The target is a dienelactone hydrolase domain-containing protein.

Target sequence: MSGPQCCENPPALSSSSGNGSVLEVGGLKTYVSGSSNSKQAILLISDIFGYEAPNLRNLADKVAAAGYYVVVPDFLYGDPYNPENTEKPLPVWLQSHGTDKGFDDAKEVIAALKAKGISAIGAAGFCWGAKVVVQLTKSDNIQAAVLLHPSFVSVDDFKEVKASIAILGAEIDKMSPPELVKQFEEILSSKPEVDCFVKIYPGVAHGWTVRYDVEDKKAVQSAEEAHQDMLDWFTKHVK

Starting binder sequence: SISPEEFEQLLQRLLRLAARSAREYGKKGNVMMSQGFEVTVDQFKPKPPSERVIRLLMKTFQEMLREVLQ

Predicted complex (target, then binder):
Amino acid sequence: MSGPQCCENPPALSSSSGNGSVLEVGGLKTYVSGSSNSKQAILLISDIFGYEAPNLRNLADKVAAAGYYVVVPDFLYGDPYNPENTEKPLPVWLQSHGTDKGFDDAKEVIAALKAKGISAIGAAGFCWGAKVVVQLTKSDNIQAAVLLHPSFVSVDDFKEVKASIAILGAEIDKMSPPELVKQFEEILSSKPEVDCFVKIYPGVAHGWTVRYDVEDKKAVQSAEEAHQDMLDWFTKHVK
Amino acid sequence: SISPEEFEQLLQRLLRLAARSAREYGKKGNVMMSQGFEVTVDQFKPKPPSERVIRLLMKTFQEMLREVLQ
């Protein structure tokens, strides 16, 4: 039997993946891709496996090719979750890597982007990172949000959303099951000032957009469908 | 002393109680800890963790309860 969904298919982490580079943004080591002359940025906030996940960096490069300056900060300070380390189980790891600190750090990254001349910022969050992104939507931090297979979110998180938001959910998801995601949609739809897009993808499980085998053509196609829907959302709202 | 099987059962009860408590008292943002404990229940079903890890889980649970009861 496989382990919990949020821990399934852990990536083989690599500091050398992707075509971008690592530099400091807002006090965090950050994988960056795309032109530093762009006025539009996308902030990608990783799951519990951090910013060295190869599929996440390849996605960052794809987003950069669409014309954005893309940043993938190390919100986990070089300490990604390791499900094989049973001596540091997830509740203990979360005490050192809570999403509230991620939210505070994300605001520093955003401030650094604005200081360099970025005028429009979108953010996408994966699992753990989705909680950070929905927190960012409650003020004027970002112009557009995408939550992918979110974790740690509840209906209360959506009551004060002010930014245009997409939720890309997995049909097979214990962290945010489809019935819970539909409750999020109901709250967002009741807000006339918020544009929202909510989609449940059939046949995929929590984590599918960044934790897939690149040699599995069906898994790649399923992940790329969500990547394109995310890009379409940013094209619509990050201006 | 208790048997290894009895110890495993007590650990699973503690972890489920922690997840439920975080969920039921988690309006202040304990959803993260509730889901963290639920993941841990599944992780340790086949093999219980070391005594040190159990102590850390108990400490983590106690800290969560203290925040909830404030």
């Amino acid at each position: 039997m496989s382990g919990p969904q949020c821990c399934e298919n852990p990536p083989a982490l690599s500091s050398s993946s992707g075509n971008g580079s690592v530099l400091e943004v807002g006090g965090l080591k950050t994988y960056v891709s795309g032109s530093s002359n762009s006025k539009q940025a996308i902030l990608l906030i990783s799951d519990i496996f951090g910013y060295e996940a190869p599929n996440l960096r390849n996605l960052a490069d794809k987003v950069a090719a669409a014309g954005y300056y893309v940043v993938v900060p190390d919100f986990l300070y070089g300490d990604p979750y390791n499900p094989e380390n049973t001596e540091k189980p997830l509740p203990v790891w979360l005490q050192s890597h809570g999403t509230d600190k991620g939210f505070d750090d994300a605001k520093e990254v955003i401030a650094a982007l604005k200081a360099k001349g970025i005028s429009a910022i979108g953010a996408a969050g994966f699992c753990w990172g989705a909680k950070v992104v929905v927190q960012l939507t409650k003020s004027d931090n970002i112009q557009a949000a995408v939550l992918l297979h979110p974790s740690f979110v509840s209906v209360d998180d959506f009551k004060e959303v002010k930014a245009s938001i997409a939720i890309l959910g997995a049909e097979i998801d214990k962290m945010s099951p489809p019935e819970l995601v539909k409750q999020f949609e109901e709250i967002l739809s009741s807000k006339p000032e918020v544009d929202c897009f909510v989609k449940i993808y059939p046949g995929v499980a929590h984590g599918w957009t960044v934790r897939y085998d690149v040699e599995d053509k069906k898994a790649v196609q399923s992940a790329e469908e969500a990547h394109q829907d995310m890009l379409d959302w940013f094209t619509k709202h990050v201006k | 002393s208790i048997s290894p099987e009895e110890f495993e059962q007590l650990l699973q009860r503690l972890l489920r109680l922690a997840a439920r408590s975080a969920r039921e008292y988690g309006k202040k943002g304990n959803v993260m800890m509730s889901q963290g404990f639920e993941v841990t229940v599944d992780q340790f079903k086949p093999k219980p963790p070391s005594e040190r890890v159990i102590r850390l889980l108990m400490k983590t649970f106690q800290e969560m309860l203290r925040e909830v009861l404030q």

Every structure and effect described here comes from a computed prediction of the interface, not from measurement.

## Variant 1: positions 37 and 42

The binder with isoleucine in place of Phe37 and leucine in place of Asp42 is predicted to be a far weaker hit than the starting design. In the starting binder's second helix, Phe37 rests on target Pro91, while Asp42 grazes target Pro4 and Lys174. The variant cannot be placed reliably on the target, so contacts do not explain the loss. The starting sequence remains the working design.

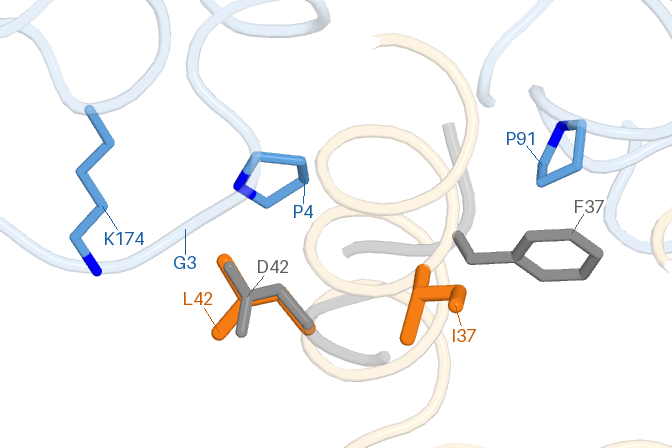
Isoleucine in place of Phe37 and leucine in place of Asp42, with old side chains gray, new ones orange, and target Gly3, Pro4, Pro91 and Lys174 blue. These views use one predicted model apiece and draw its polar contacts as dashes; the discussion ignores those that don't recur across predictions.

## Variant 2: positions 37 and 60

Once valine is introduced in place of Phe37 and isoleucine in place of Thr60, predicted binding becomes far weaker. Thr60, in the binder's third helix, touches target Pro91 and hydrogen-bonds to target Gln95. Isoleucine lacks the hydroxyl for that bond, and valine has less reach than phenylalanine. Either could matter, but the variant's position is uncertain.

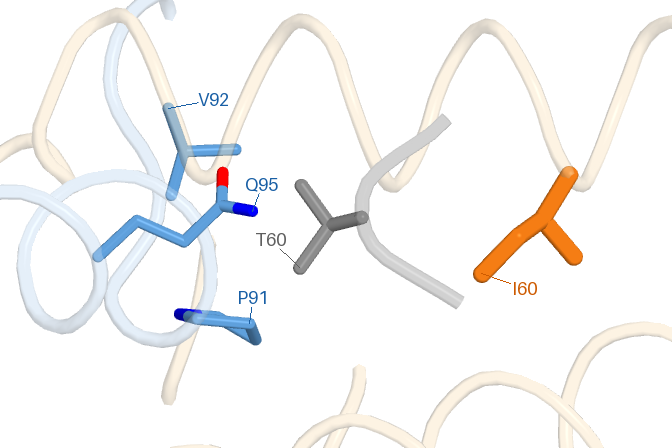
Isoleucine in place of Thr60, overlaid on the earlier pose near target Pro91, Val92 and Gln95.

## Variant 3: positions 32 and 37

Modelled binding with isoleucine in place of Met32 and valine in place of Phe37 is severely impaired. Binder Met32 normally lies against target Leu94, Gly98 and Phe152. A flexible, unbranched chain may fit there better than isoleucine, though no dependable complex emerges to confirm this, and Val37 may share the blame.

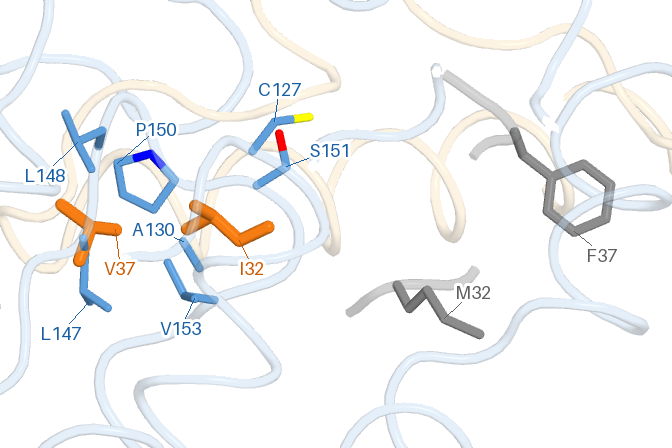
Isoleucine in place of Met32 and valine in place of Phe37, overlaid on the earlier pose with target Cys127, Leu147, Pro150 and Val153.

## Variant 4: positions 35 and 39

With leucine in place of Gln35 and phenylalanine in place of Val39, the binder is predicted to underperform the working design by a wide margin. Binder Gln35 sits against target Phe152 and Met175 and hydrogen-bonds to their backbone, which a leucine side chain cannot do. Binder Val39 nestles among target Pro4, Cys6, Leu90 and Met175, where a ring may be too bulky. The new contacts are unresolved.

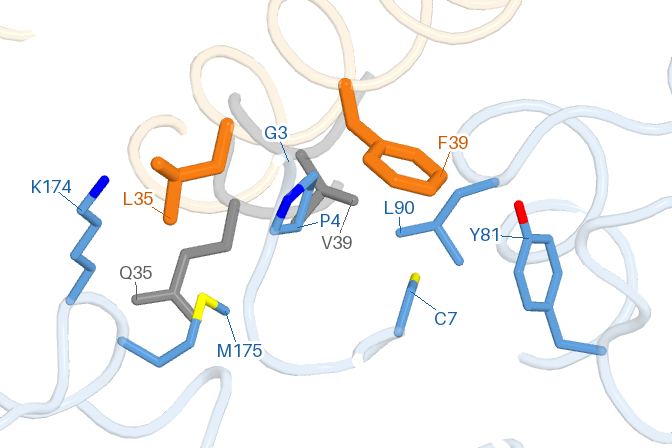
Leucine in place of Gln35 and phenylalanine in place of Val39, near target Pro4, Tyr81, Leu90 and Met175.

## Variant 5: positions 31 and 33

The binder with threonine in place of Val31 and tyrosine in place of Met33 is a weaker predicted hit than the working design. Thr31 keeps valine's contact with target Phe152, though it brings a polar group to an aromatic surface. Met33 presses on target Pro91, whereas Tyr33 only brushes that proline and target Gln95. Poorer nonpolar packing at either position could account for the decline.

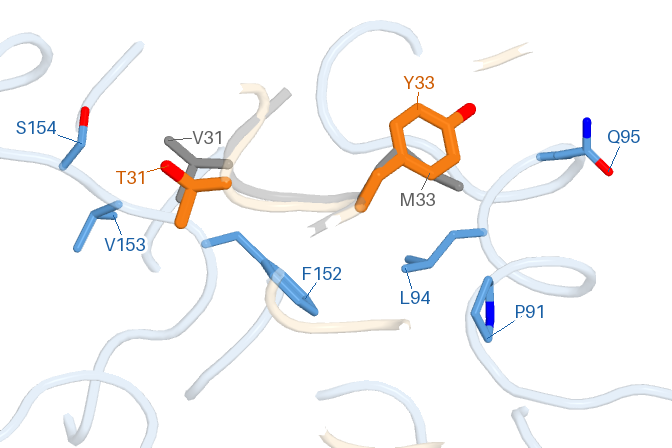
Threonine in place of Val31 and tyrosine in place of Met33, near target Pro91, Gln95 and Phe152.

## Variant 6: positions 35 and 60

Once phenylalanine stands in place of Gln35 and lysine in place of Thr60, the design is expected to bind far more weakly. The ring cannot reproduce glutamine's hydrogen bonds to the target backbone, and lysine may be too long for threonine's spot beside target Pro91 and Gln95. Without a trustworthy arrangement of the two chains, both explanations are tentative.

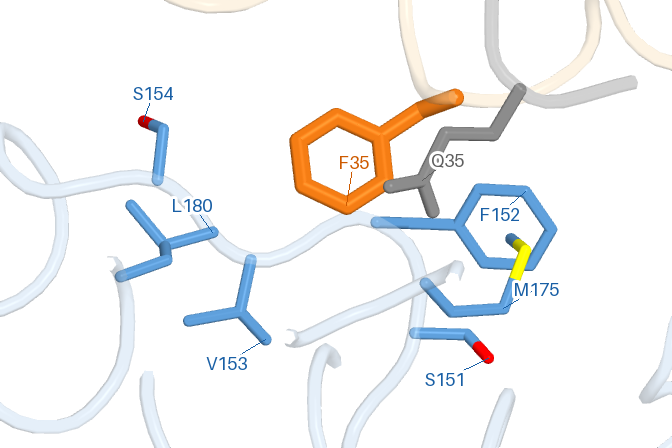
Phenylalanine in place of Gln35, near target Ser151, Phe152 and Met175.

## Variant 7: positions 35 and 56

Predicted binding with glutamate in place of both Gln35 and Leu56 is greatly impaired. Glu35 still lies against target Phe152 and Met175 and bonds to the Phe152 backbone, but the hydrogen bond to Met175 disappears. This is plausibly because glutamine can both donate and accept, while charged glutamate only accepts. Glu56 also gives up most of leucine's contact with target Val92, so the cost may be shared.

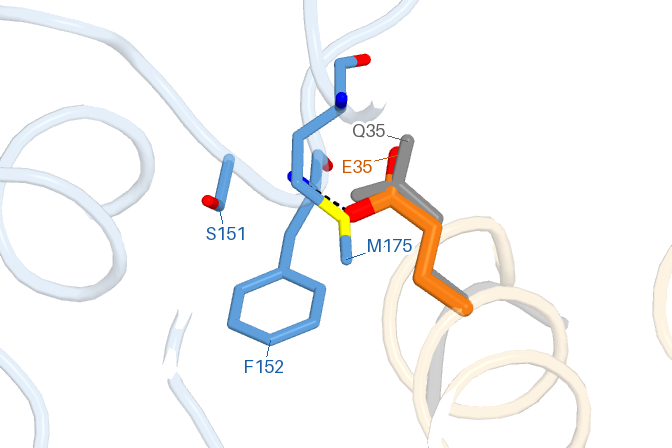
Glutamate in place of Gln35, beside target Ser151, Phe152 and Met175.

## Variant 8: positions 35 and 44

With tryptophan in place of Gln35 and asparagine in place of Phe44, the modelled binder falls far short of the working design. Tryptophan is probably too large to mimic the amide against the target backbone, and asparagine offers little of the nonpolar surface that Phe44 lays on target Thr86 and Pro89. No convincing binding mode is found.

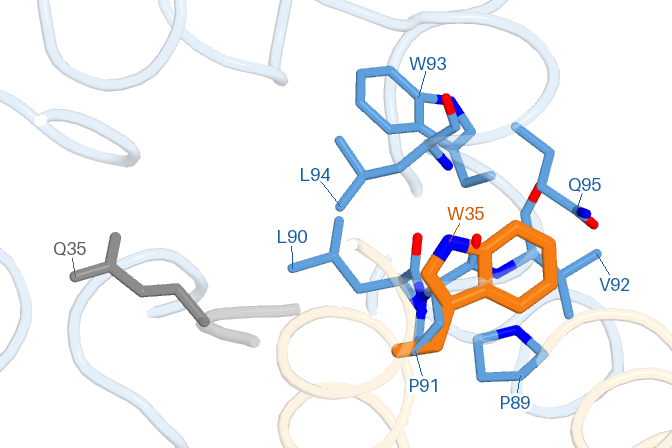
Tryptophan in place of Gln35, overlaid on the earlier pose with target Pro89 through Gln95.

## Variant 9: positions 32 and 35

The binder with isoleucine in place of Met32 and arginine in place of Gln35 is computed to be a much weaker hit. Both original residues touch target Phe152, so added branching and a longer, charged side chain may disturb the same patch. The variant's placement is too doubtful to check, and the working design is still the starting sequence.

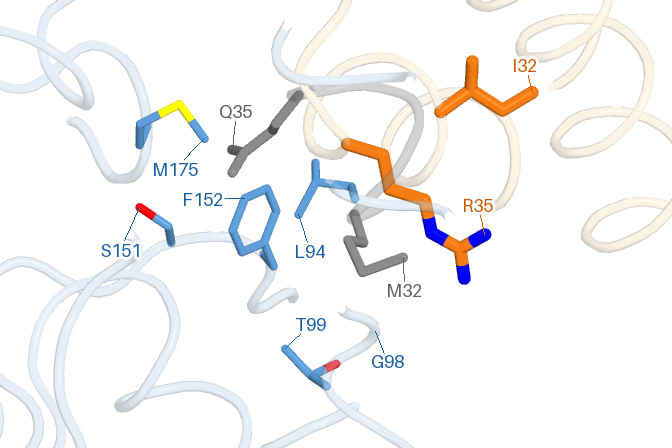
Isoleucine in place of Met32 and arginine in place of Gln35, near target Leu94, Gly98, Phe152 and Met175.

## Variant 10: positions 31 and 37

Once methionine is introduced in place of Val31 and isoleucine in place of Phe37, the design is predicted to become a far tighter binder. Each position keeps its partner, with Met31 on target Phe152 and Ile37 on target Pro91. Elsewhere, binder Phe61 and Met64 now reach target Pro91, and binder Leu56 meets target Glu87. Binder Phe44 and Val53 leave target Pro89, and Val53 also leaves target Glu87.

Methionine may mould better to the aromatic ring, and a smaller residue 37 may let the third helix close around the proline. Ile37 also appears in variant 1, so its partner substitution evidently matters. Both substitutions are carried into the working design.

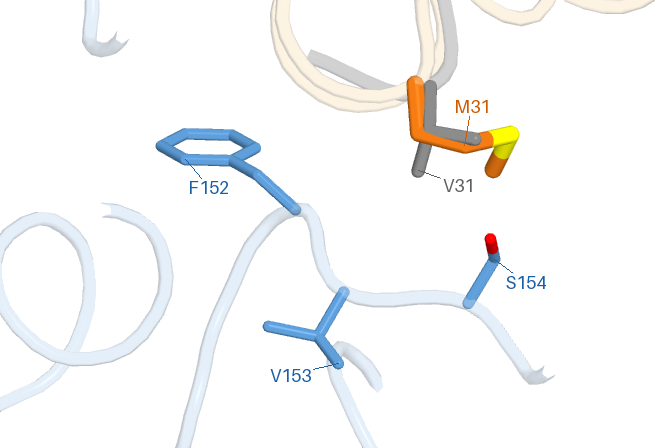
Methionine in place of Val31, beside target Phe152, Val153 and Ser154.

## Variant 11: positions 35 and 64

Computed binding with isoleucine in place of both Gln35 and Met64 is sharply impaired. Position 35 loses its hydrogen-bonding amide, and a shorter, branched residue 64 may not reach target Pro91 and Gln95 as methionine does. The structure is too uncertain to distinguish these possibilities.

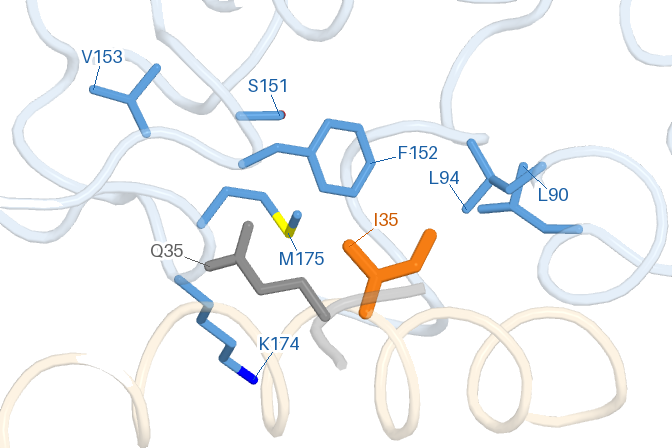
Isoleucine in place of Gln35, near target Leu90, Leu94, Phe152 and Met175.

## Variant 12: positions 35 and 42

With methionine in place of Gln35 and leucine in place of Asp42, the binder is expected to trail the working design badly. Asp42 only skims target Gly3 at this stage. Methionine approximates glutamine's size without its amide, hinting that shape alone is insufficient. However, Leu42 could also be responsible, and the variant has no well-defined placement.

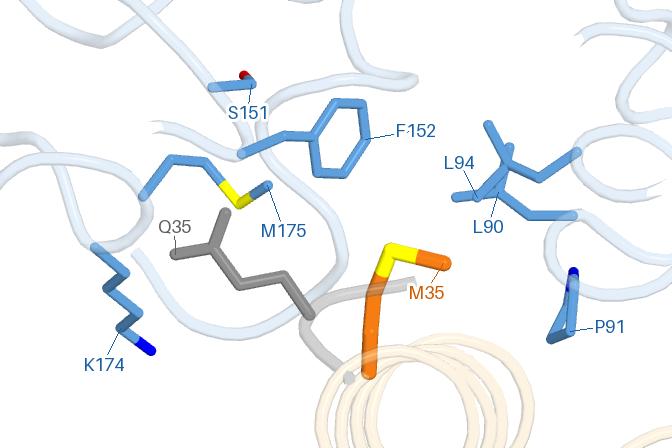
Methionine in place of Gln35, overlaid on the earlier pose near target Leu90, Phe152 and Met175.

## Variant 13: positions 42 and 57

The binder with glycine in place of Asp42 and valine in place of Leu57 is a far weaker predicted hit. Glycine may loosen the second helix, while valine may be too short to keep leucine's contact with target Pro89. No reliable contacts are available to test either idea.

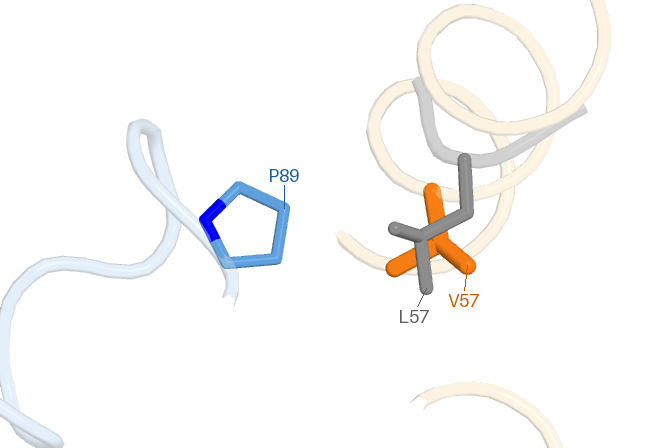
Valine in place of Leu57, overlaid on the earlier pose beside target Pro89.

## Variant 14: positions 31 and 57

Once valine returns in place of Met31 and methionine enters in place of Leu57, modelled binding becomes far weaker. The working design has Met31 on target Phe152 and Leu57 on target Pro89, while the variant finds no clear seat. The result is consistent with a benefit from Met31, but the change at position 57 prevents a firm attribution.

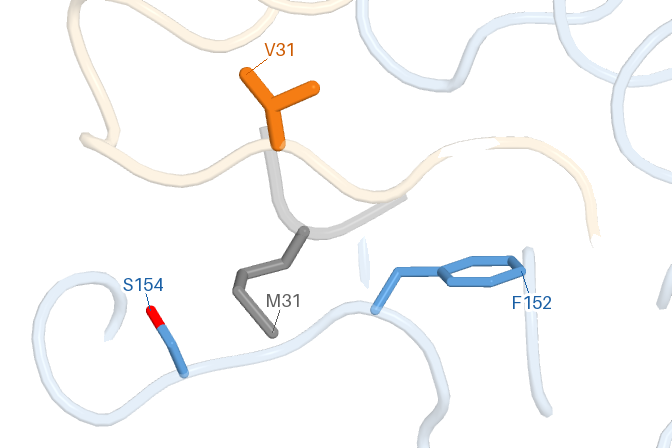
Valine in place of Met31, overlaid on the earlier pose near target Phe152 and Ser154.

## Variant 15: positions 37 and 39

Predicted binding with leucine in place of Ile37 and isoleucine in place of Val39 is greatly improved. Leu37 stays on target Pro91. Val39 touches target Pro4 and Met175 in the working design, whereas Ile39 keeps Met175 and trades Pro4 for target Cys6 and Leu90. Nearby, binder Thr40 gains contact with target Pro89, binder Asp42 forms a salt bridge with target Lys174, and binder Gln43 hydrogen-bonds to target Tyr81.

These small changes in aliphatic shape may seat the second helix so that its polar residues find partners. Neither substitution is tested alone, and both enter the working design.

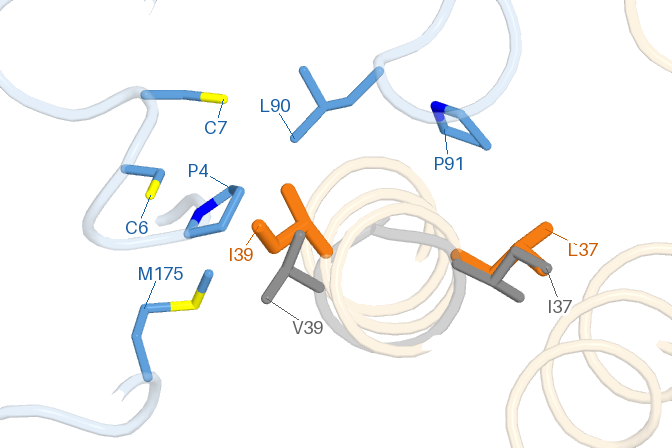
Leucine in place of Ile37 and isoleucine in place of Val39, near target Pro4, Cys6, Leu90, Pro91 and Met175.

## Variant 16: positions 42 and 61

With methionine in place of Asp42 and glutamine in place of Phe61, the binder is predicted to underperform the working design. Met42 rests on target Pro4, giving up the salt bridge to target Lys174. Gln61 has no lasting partner, whereas Phe61 covers target Pro89 and Pro91.

The binder also shifts: its Met31 gains target Val153 and Ser154, and its Ile39 gains target Pro91, but its Met32 leaves target Leu94 and Gly98, and its Met33 leaves target Pro91. The new contacts apparently do not make up for those lost.

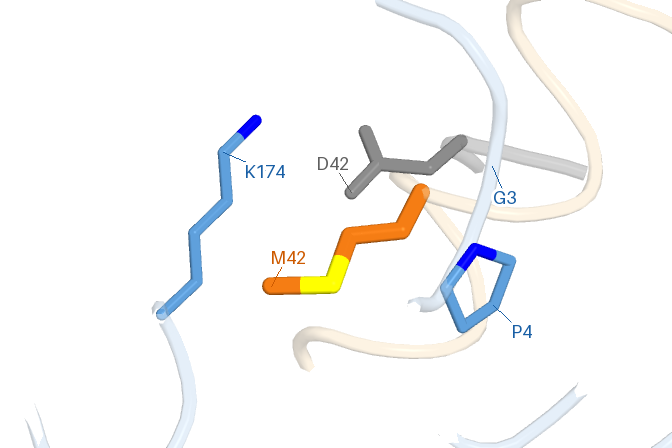
Methionine in place of Asp42, near target Gly3, Pro4 and Lys174.

## Variant 17: positions 32 and 43

The binder with tyrosine in place of Met32 and methionine in place of Gln43 is modelled as a far weaker hit. Tyr32 retains methionine's contacts with target Leu94, Gly98, Thr99 and Phe152, and adds hydrogen bonds to the backbone of target Leu94 and His97. Met43 keeps target Pro4 and reaches target Leu90 and Pro91, but forfeits glutamine's bonds to target Tyr81 and the Pro83 backbone.

The binder moves, bringing its Met31 onto target Ser154 and its Phe44 onto target Pro89 and Pro91. Its Met33 and Leu37 lose that Pro91 contact, and Met33 also leaves target Gln95. Extra hydrogen bonds at one site seem unable to offset the wider disruption.

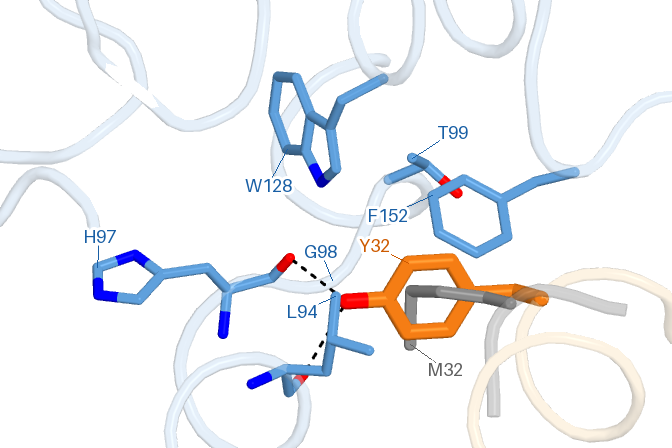
Tyrosine in place of Met32, near target Leu94, His97, Gly98, Thr99 and Phe152.

## The resulting design

Variant 15 is the best design overall. It differs from the start by Met31, Leu37 and Ile39, and is predicted to bind far better, with a confidently modelled interface.

Final binder sequence: SISPEEFEQLLQRLLRLAARSAREYGKKGNMMMSQGLEITVDQFKPKPPSERVIRLLMKTFQEMLREVLQ

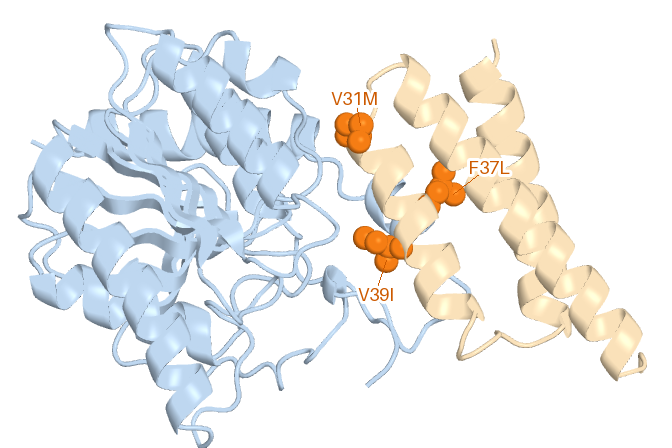
The whole final complex, with the target pale blue, the binder pale orange and the side chains that differ from the start as orange spheres.

## What this target wants

The predictions favor nonpolar side chains around the target's Pro89 to Leu94 stretch and its Phe152 and Met175. On the binder's second helix, this means flexible methionines at 31 and 32 against target Phe152, methionine at 33 and leucine at 37 against target Pro91, and isoleucine at 39 among target Cys6, Leu90 and Met175. From the third helix, binder Leu57, Phe61 and Met64 complete the cover over the prolines.

Among polar binder residues, the predictions most consistently favor Gln35, whose amide bonds to the backbone of target Phe152 and Met175. Every replacement fares far worse, although each comes with a second substitution. The favored design also keeps an acid at 42 for target Lys174 and an amide at 43 for target Tyr81 and Pro83. Binder Lys47 and Arg52 pair with target Glu84 and Glu87, but their importance is untested.

The predictions discourage replacing Gln35 or Asp42, putting branched or aromatic residues at 32, and making the hydrophobic binder positions 44, 56 and 61 polar. These lessons are inferred from paired substitutions, whose gains come from reshaping nonpolar side chains while leaving the polar ones in place.